User: Which surface of bacterial S-adenosylmethionine decarboxylase does this antibody Fv cover?

Target: MPYKRIVIDGVRHYGKHVILTASGCNAALLEKVKIADFCRDMVKRIDMVAFGEPFVERFGDGDEVGISAVQLIQTSAITIHTNDEARDMYLDVFSCKDFEADAVVQAVKDWFAPAGIESQTLLRK

Starting design: VH: EVQLVESGGGLVQPGGSLRLSCAASGFTFRSFYMNWVRQAPGKGLEWVGEIRSKSKSYTTHYAESVKGRFTISRDDSKNSLYLQMNSLKTEDTAVYYCARQFLIKINNDPPIYDFDPWGQGTTVTVSS VL: DIVMTQTPLSLSVTPGQPASISCKSSQSLLLSDGKSYVNWVLQKPGQSPQRLIYEVSYRASGVPDRFSGSGSGTDFTLKISRVEAEDVGVYYCMQGIGPITFGQGTKLEIK

Predicted structure:
Amino acid sequence: MPYKRIVIDGVRHYGKHVILTASGCNAALLEKVKIADFCRDMVKRIDMVAFGEPFVERFGDGDEVGISAVQLIQTSAITIHTNDEARDMYLDVFSCKDFEADAVVQAVKDWFAPAGIESQTLLRK
Amino acid sequence: EVQLVESGGGLVQPGGSLRLSCAASGFTFRSFYMNWVRQAPGKGLEWVGEIRSKSKSYTTHYAESVKGRFTISRDDSKNSLYLQMNSLKTEDTAVYYCARQFLIKINNDPPIYDFDPWGQGTTVTVSS
Amino acid sequence: DIVMTQTPLSLSVTPGQPASISCKSSQSLLLSDGKSYVNWVLQKPGQSPQRLIYEVSYRASGVPDRFSGSGSGTDFTLKISRVEAEDVGVYYCMQGIGPITFGQGTKLEIK
Repeated sequence: MPYKRIVIDGVRHYGKHVILTASGCNAALLEKVKIADFCRDMVKRIDMVAFGEPFVERFGDGDEVGISAVQLIQTSAITIHTNDEARDMYLDVFSCKDFEADAVVQAVKDWFAPAGIESQTLLRK
Repeated sequence: EVQLVESGGGLVQPGGSLRLSCAASGFTFRSFYMNWVRQAPGKGLEWVGEIRSKSKSYTTHYAESVKGRFTISRDDSKNSLYLQMNSLKTEDTAVYYCARQFLIKINNDPPIYDFDPWGQGTTVTVSS
Repeated sequence: DIVMTQTPLSLSVTPGQPASISCKSSQSLLLSDGKSYVNWVLQKPGQSPQRLIYEVSYRASGVPDRFSGSGSGTDFTLKISRVEAEDVGVYYCMQGIGPITFGQGTKLEIK
């Protein structure tokens, strides 16, 4: 009970999970340094505290080439997977502390200027 | 910088045909849905139609006032959007704008569209 | 189709004075995130339309902070805290759910 600190309409939840797909992103998506800086900025925008530096690596070959990233936050995580050819970004923000899904959307728009965003917000009991 | 430049406007008789073009630059054209919007003289803005990206099979949608007469197409290799207008009527007289679409989809809600940027427009006059 | 109704259709404002434009939709534009998504477009004399406000209250790049948007559901408002000469033009509200529709436009003039 005490560890479930997100209260919405009188109901306690363990966490909030924003699942976001951004399509047609700009060239910043292709750069590990930009992905790492985006993680740092995202932590600030959602009012969290980073746990260590973002872990960012390129992977894949052919049409599967992209970047994966993980940024731990206290006490949660941000994960990113991208595809270079499609310029697609797959972003997960899961936190035990409440945050605004719109802050996630606006950060993606500011950094990557995508053609479209699909966003879902889930509450984890 | 993102730019959209329309061309192909002119004077045409009722029943005639005209093809408009929109040249895009400064962004990844193939990833974006594109739209035509028109403005009759002294009137407000009226959406004409959209064409989606290749990932959505280039699906098109049209305003009821132009359905069956207008066809939107695109050539991603030339960064170009087209509007083929057939069976033109005097009420089709307008400045025609192309516009780049942004899409957002929240949960299971219908998609939401916005336009940025707009082109400078090309004038179509339909008169005898 | 969703009808967007603007009032007033014409405004004449002394420079430095505030202006307010109302836009009402024929049905609720409220989404499952508790937000509405209405845009405002400005067409200055002799120019093409340009994005002014998006998602009810976000200013487009380069738009001064004297412009603000508000509203939810069916009622939306654009406010200019201090009108300047460069603000003349026609203001349109716009909704992007289903077939895109625009308000009739509000012509702003300087007195």

Expert: It covers a strand, from Ala115 to Thr121, and the neighbouring helix bearing Asp102, Gln106 and Lys109. CDR-H3 pairs with the strand through backbone hydrogen bonds, CDR-H1 rests near Pro114, and VL faces the helix. Binder residues carry VH or VL here, unlabelled ones belong to the target, and numbering runs sequentially along each chain. All structures and binding effects described are computed predictions, not measurements. Each step is compared with the template, the best design so far.

User: What does VH p.Ile104Tyr + p.Lys105Arg do?

Expert: VH Ile104 rests against Ile117, while VH Lys105 makes backbone bonds to Ile117 and Ser119 and lies along Glu118. The variant ranks far lower. VH Arg105 keeps those contacts, and VH Tyr104 adds Val105 and a hydrogen bond to Ser119, so the contacts do not explain the drop.

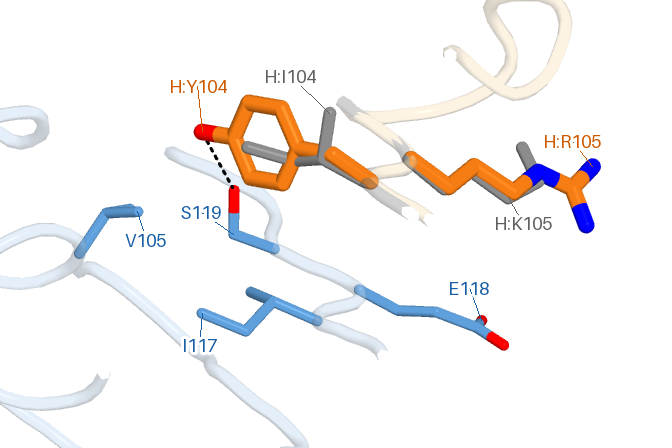
VH p.Ile104Tyr + p.Lys105Arg is shown with old side chains gray, new ones orange, and target Val105, Ile117, Glu118 and Ser119 blue. Only one of the repeated predictions is pictured each time, with dashes for its possible hydrogen bonds; a bond that most other predictions lack is treated as absent in the text.

User: How about VH p.Ser31Gly + p.Phe32Ile?

Expert: VH Ser31 grazes Gly24 and Ala115, and VH Phe32 covers Pro114 and Ala115. This pair ranks lower. VH Gly31 has no lasting contact, VH Ile32 reaches only Ala115, and VH Phe102 loses much of its packing. The lost ring may both cover the proline and brace CDR-H3, though the flexible glycine could contribute.

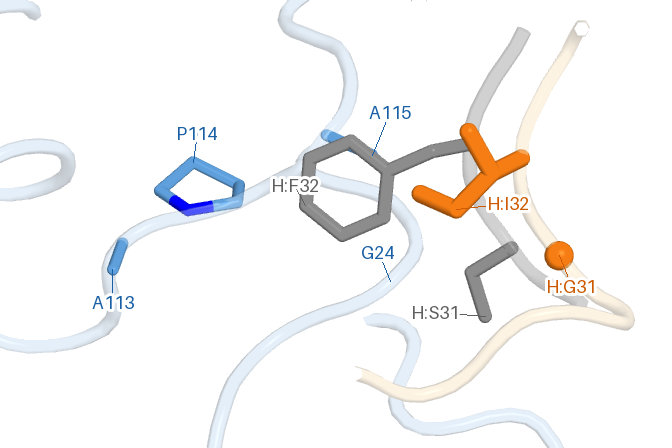
VH p.Ser31Gly + p.Phe32Ile appears beside target Gly24, Pro114 and Ala115.

User: And VH p.Arg30Lys + p.Lys105Glu?

Expert: VH Arg30 only brushes Glu85, whereas VH Lys105 sits on the strand against Glu118. The result ranks far lower, and the complex cannot be placed reliably. Repulsion between the new glutamate and Glu118 is plausible, but that replacement is not isolated.

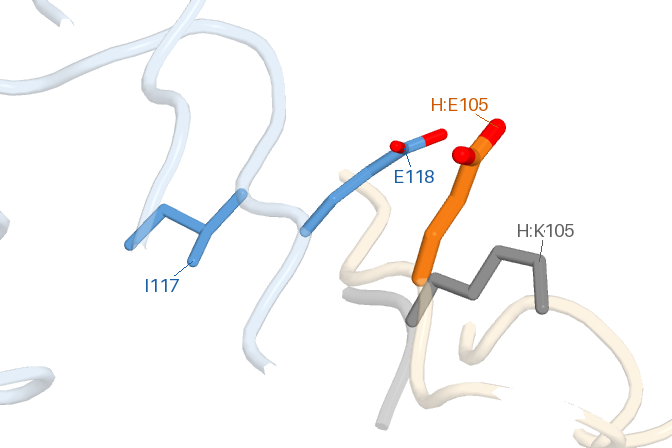
VH p.Lys105Glu is overlaid on the template's pose near target Ile117 and Glu118.

User: What happens with VH p.Phe32Leu + p.Lys105Gly?

Expert: VH Phe32 contacts Pro114 and Ala115, and VH Lys105 pairs with the strand beside Glu118. Replacing both ranks far lower. No dependable pose emerges. Glycine may loosen the strand pairing, and losing the aromatic ring may add to the cost.

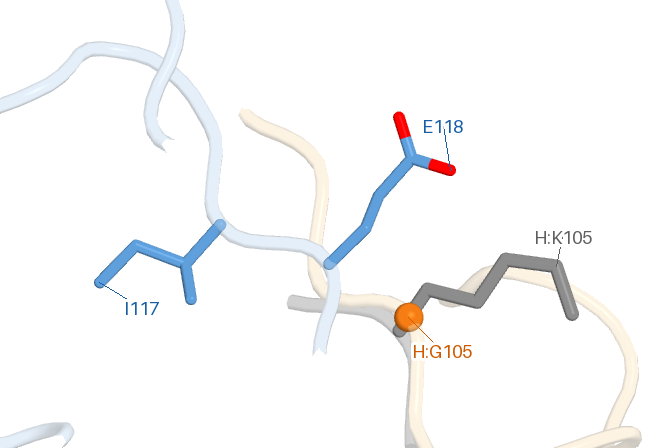
VH p.Lys105Gly is drawn with target Ile117 and Glu118.

User: What of VH p.Thr28Gln + p.Leu103Gln?

Expert: VH Thr28 just reaches Arg87, and VH Leu103 makes backbone bonds to Ala115 and Ile117. This design ranks far higher and becomes the template. VH Gln103 keeps the bonds and settles against Gly116, VH Ile104 gains Val105, and VH Gln28 still only skims Arg87. A closer fit along the strand may be responsible, although neither replacement can take sole credit.

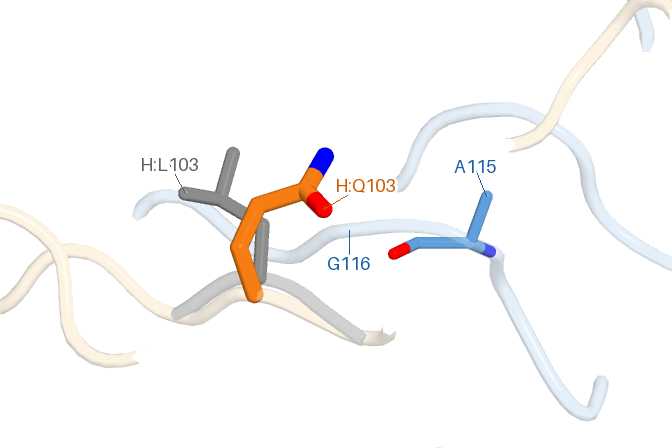
VH p.Leu103Gln is shown next to target Ala115 and Gly116.

User: How does VH p.Phe32Tyr + p.Asn107Arg + VL p.Lys35Tyr fare?

Expert: VH Phe32 lies over Pro114 and Ala115, VH Asn107 bonds to the backbone of Ser119 and Thr121, and VL Lys35 forms a salt bridge with Asp102. The combination ranks far lower. Its pose is uncertain, so the cause is unclear, but tyrosine cannot supply the charge that paired with Asp102.

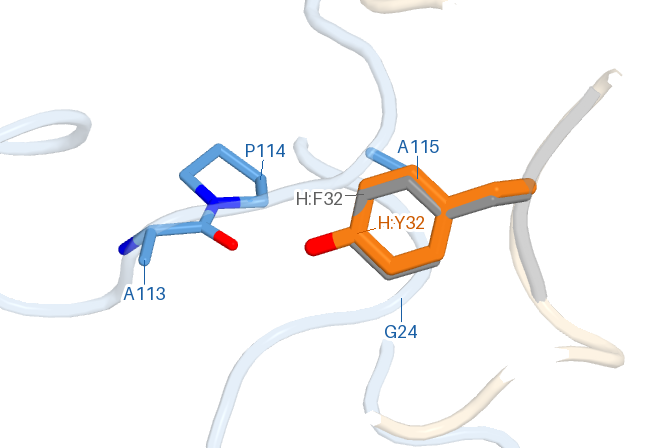
VH p.Phe32Tyr is superimposed on the template's pose by target Gly24, Pro114 and Ala115.

User: What about VH p.Gln103Thr + p.Ile104Trp + p.Lys105Leu?

Expert: VH Gln103 touches Gly116, VH Ile104 meets Val105 and Ile117, and VH Lys105 flanks Glu118. The step ranks far lower. The backbone bonds survive, but VH Trp104 now contacts Lys109 and Gly116, which VH Phe102 loses, and VH Phe32 leaves Pro114. The bulky indole perhaps crowds its neighbours, while VH Leu105 offers Glu118 no opposite charge.

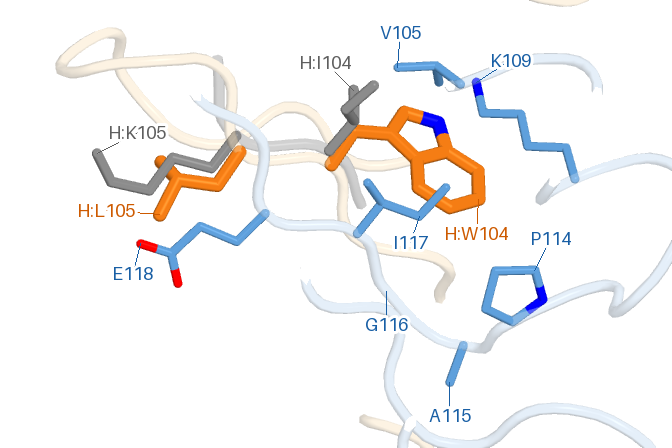
VH p.Ile104Trp + p.Lys105Leu appears among target Lys109, Gly116, Ile117 and Glu118.

User: And VH p.Ser31Thr alone?

Expert: VH Ser31 makes glancing contact with Gly24 and Ala115. Threonine ranks lower. It presses against Gly24, and VH Gln28 gains a hydrogen bond to Arg87, but packing is lost between VH Ile104 and Val105 and between VL Lys35 and Asp102. The extra methyl may shift how the whole Fv sits.

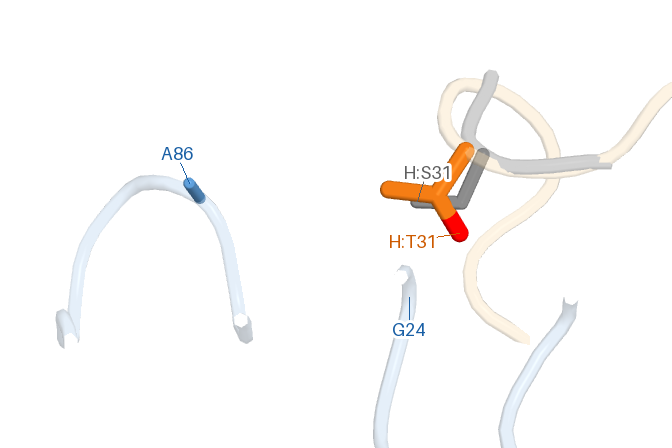
VH p.Ser31Thr is drawn near target Gly24 and Ala86.

User: What comes of VL p.Lys35Tyr + p.Tyr58Thr?

Expert: Both old residues hold Asp102, VL Lys35 by a salt bridge and VL Tyr58 by a hydrogen bond, and the latter also leans on Gln106. The pair ranks far lower. VL Tyr35 bonds to Glu100 and still touches Asp102, VL Thr58 scarcely reaches Gln106, and VH Ile104 loses its packing. Depriving Asp102 of both polar partners is a likely cost.

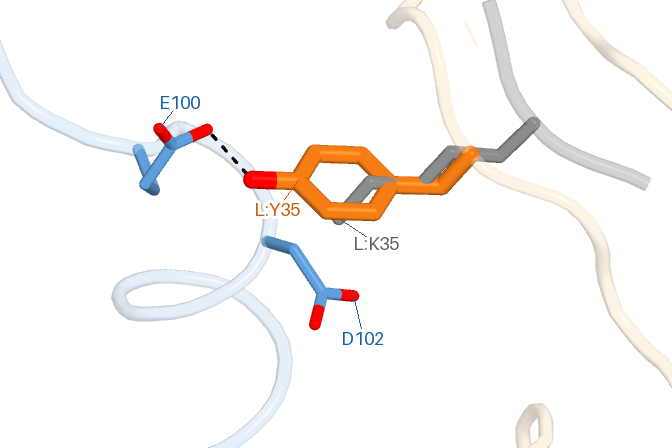
VL p.Lys35Tyr is shown with target Glu100 and Asp102.

User: How does VH p.Ile104Leu compare?

Expert: VH Ile104 sits against Val105 and Ile117. Leucine ranks higher and is carried forward in the template. It retains only Ile117, and VL Lys35 loses its packing against Asp102 while keeping the salt bridge. The contacts do not account for the gain; the differently branched side chain may simply fit with less strain.

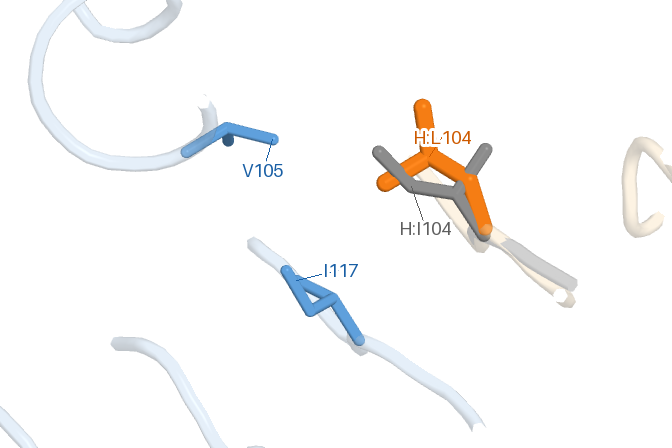
VH p.Ile104Leu appears beside target Val105 and Ile117.

User: What does VH p.Gln28Ile + p.Gln103Trp + VL p.Lys35Arg do?

Expert: In this template, VH Gln28 rests on Arg87, VH Gln103 makes only its backbone bonds, and VL Lys35 pairs with Asp102. The variant ranks higher, so all three replacements enter the template. VH Trp103 keeps the bonds and spreads across Gly116, Ile117 and Glu118. VL Arg35 adds packing to the salt bridge, and VH Ile28 stays on Arg87. Lacking a side chain, Gly116 probably leaves room for a broad ring, though the contributions cannot be separated.

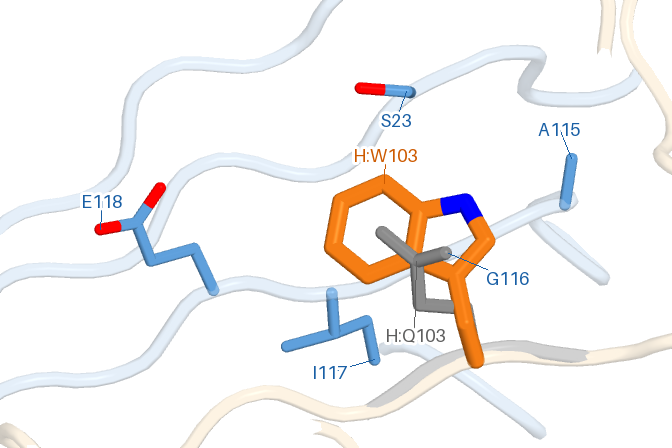
VH p.Gln103Trp is drawn with target Ser23 and Ala115 through Glu118.

User: And VH p.Ile28Tyr + p.Phe32Met + VL p.Tyr58Thr?

Expert: VH Ile28 contacts Arg87, VH Phe32 covers Pro114 and Ala115, and VL Tyr58 engages Asp102 and Gln106. Together the replacements rank lower. VH Tyr28 keeps Arg87, but VH Met32 and VH Phe102 both miss Pro114, VL Thr58 makes no stable contact, and VL Glu55 loses its bond to Gln106. New contacts at Ser23 and Gly24 apparently cannot compensate.

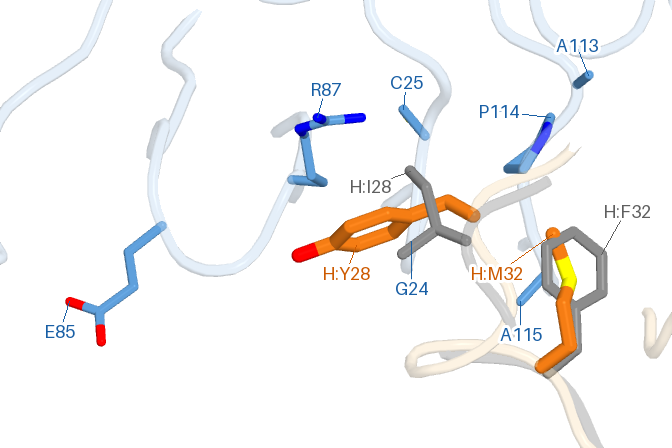
VH p.Ile28Tyr + p.Phe32Met is shown among target Gly24, Arg87, Pro114 and Ala115.

User: What about VH p.Asn107Thr?

Expert: VH Asn107 pairs backbone to backbone with Ser119 and also bonds to the backbone of Thr121. With threonine, the design ranks lower. Only the Ser119 bond remains, suggesting that asparagine's longer amide side chain is useful for reaching Thr121.

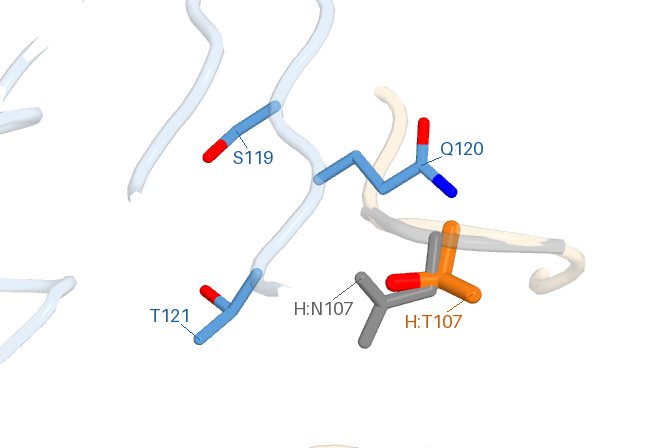
VH p.Asn107Thr appears alongside target Ser119, Gln120 and Thr121.

User: How does VH p.Phe32Val + VL p.Tyr58Met turn out?

Expert: VH Phe32 lies against Pro114 and Ala115, while VL Tyr58 bonds to Asp102 and rests on Gln106. This step ranks far lower. VH Val32 keeps only Ala115, and VL Met58 merely brushes Gln106. Removing both rings probably loosens two separate parts of the interface.

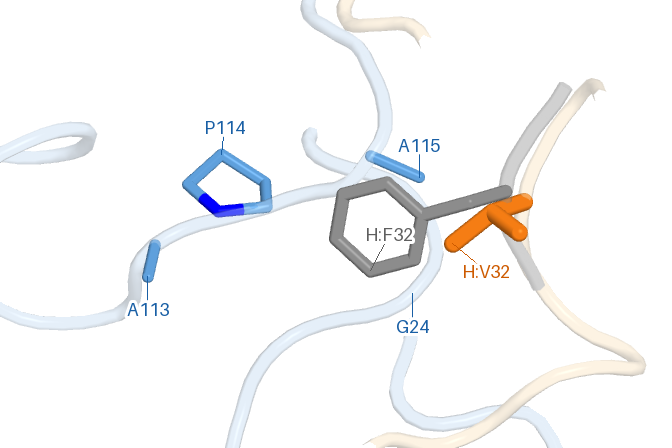
VH p.Phe32Val is drawn by target Gly24, Pro114 and Ala115.

User: What happens with VH p.Ile28Glu + p.Asn107Pro + p.Asp114Gln?

Expert: VH Ile28 touches Arg87, VH Asn107 bonds to Ser119 and Thr121, and VH Asp114 has no persistent target contact. The design ranks far lower, with no trustworthy pose. Proline lacks both a backbone NH and asparagine's side-chain amide, so it may disrupt the strand pairing, though the other replacements could also matter.

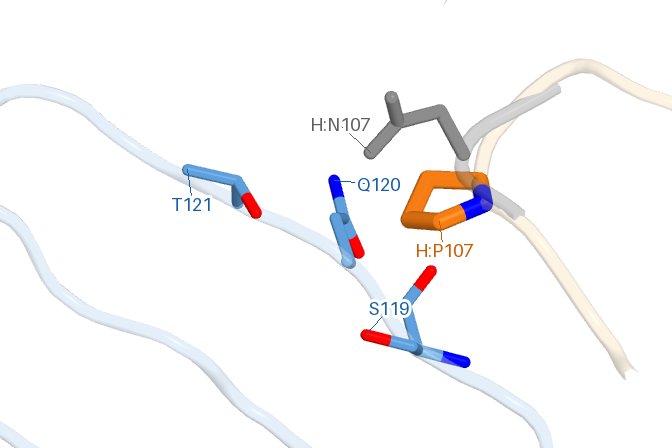
VH p.Asn107Pro is laid onto the template's pose near target Ser119, Gln120 and Thr121.

User: Which design is best overall?

Expert: The best carries VH p.Thr28Ile + p.Leu103Trp + p.Ile104Leu + VL p.Lys35Arg relative to the start. It ranks far higher than the start, and its interface is predicted with confidence.

Final design: VH: EVQLVESGGGLVQPGGSLRLSCAASGFIFRSFYMNWVRQAPGKGLEWVGEIRSKSKSYTTHYAESVKGRFTISRDDSKNSLYLQMNSLKTEDTAVYYCARQFWLKINNDPPIYDFDPWGQGTTVTVSS VL: DIVMTQTPLSLSVTPGQPASISCKSSQSLLLSDGRSYVNWVLQKPGQSPQRLIYEVSYRASGVPDRFSGSGSGTDFTLKISRVEAEDVGVYYCMQGIGPITFGQGTKLEIK

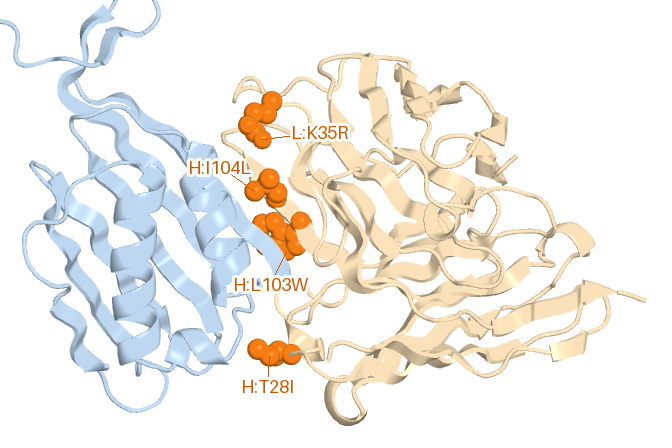
The whole complex shows the target in pale blue, the binder in pale orange, and side chains differing from the start as orange spheres.

User: What does this target want from a binder?

Expert: The predictions favor a CDR-H3 whose backbone pairs with Ala115, Ile117 and Ser119, with VH Phe102 packed between helix and strand. Single replacements support leucine over isoleucine at VH 104, asparagine over threonine at VH 107, and serine over threonine at VH 31.

Combined replacements suggest, less firmly, a side chain at VH 103 that covers Gly116, such as tryptophan, along with lysine at VH 105 beside Glu118, phenylalanine at VH 32 over Pro114, and isoleucine at VH 28 against Arg87. At the helix, they favor giving Asp102 both a positive charge from VL 35 and a tyrosine hydroxyl from VL 58.

The predictions argue against bulky aromatics at VH 104, glutamate or glycine at VH 105, proline at VH 107, and giving up VH Phe32 or VL Tyr58, even when the same variant gains contacts elsewhere.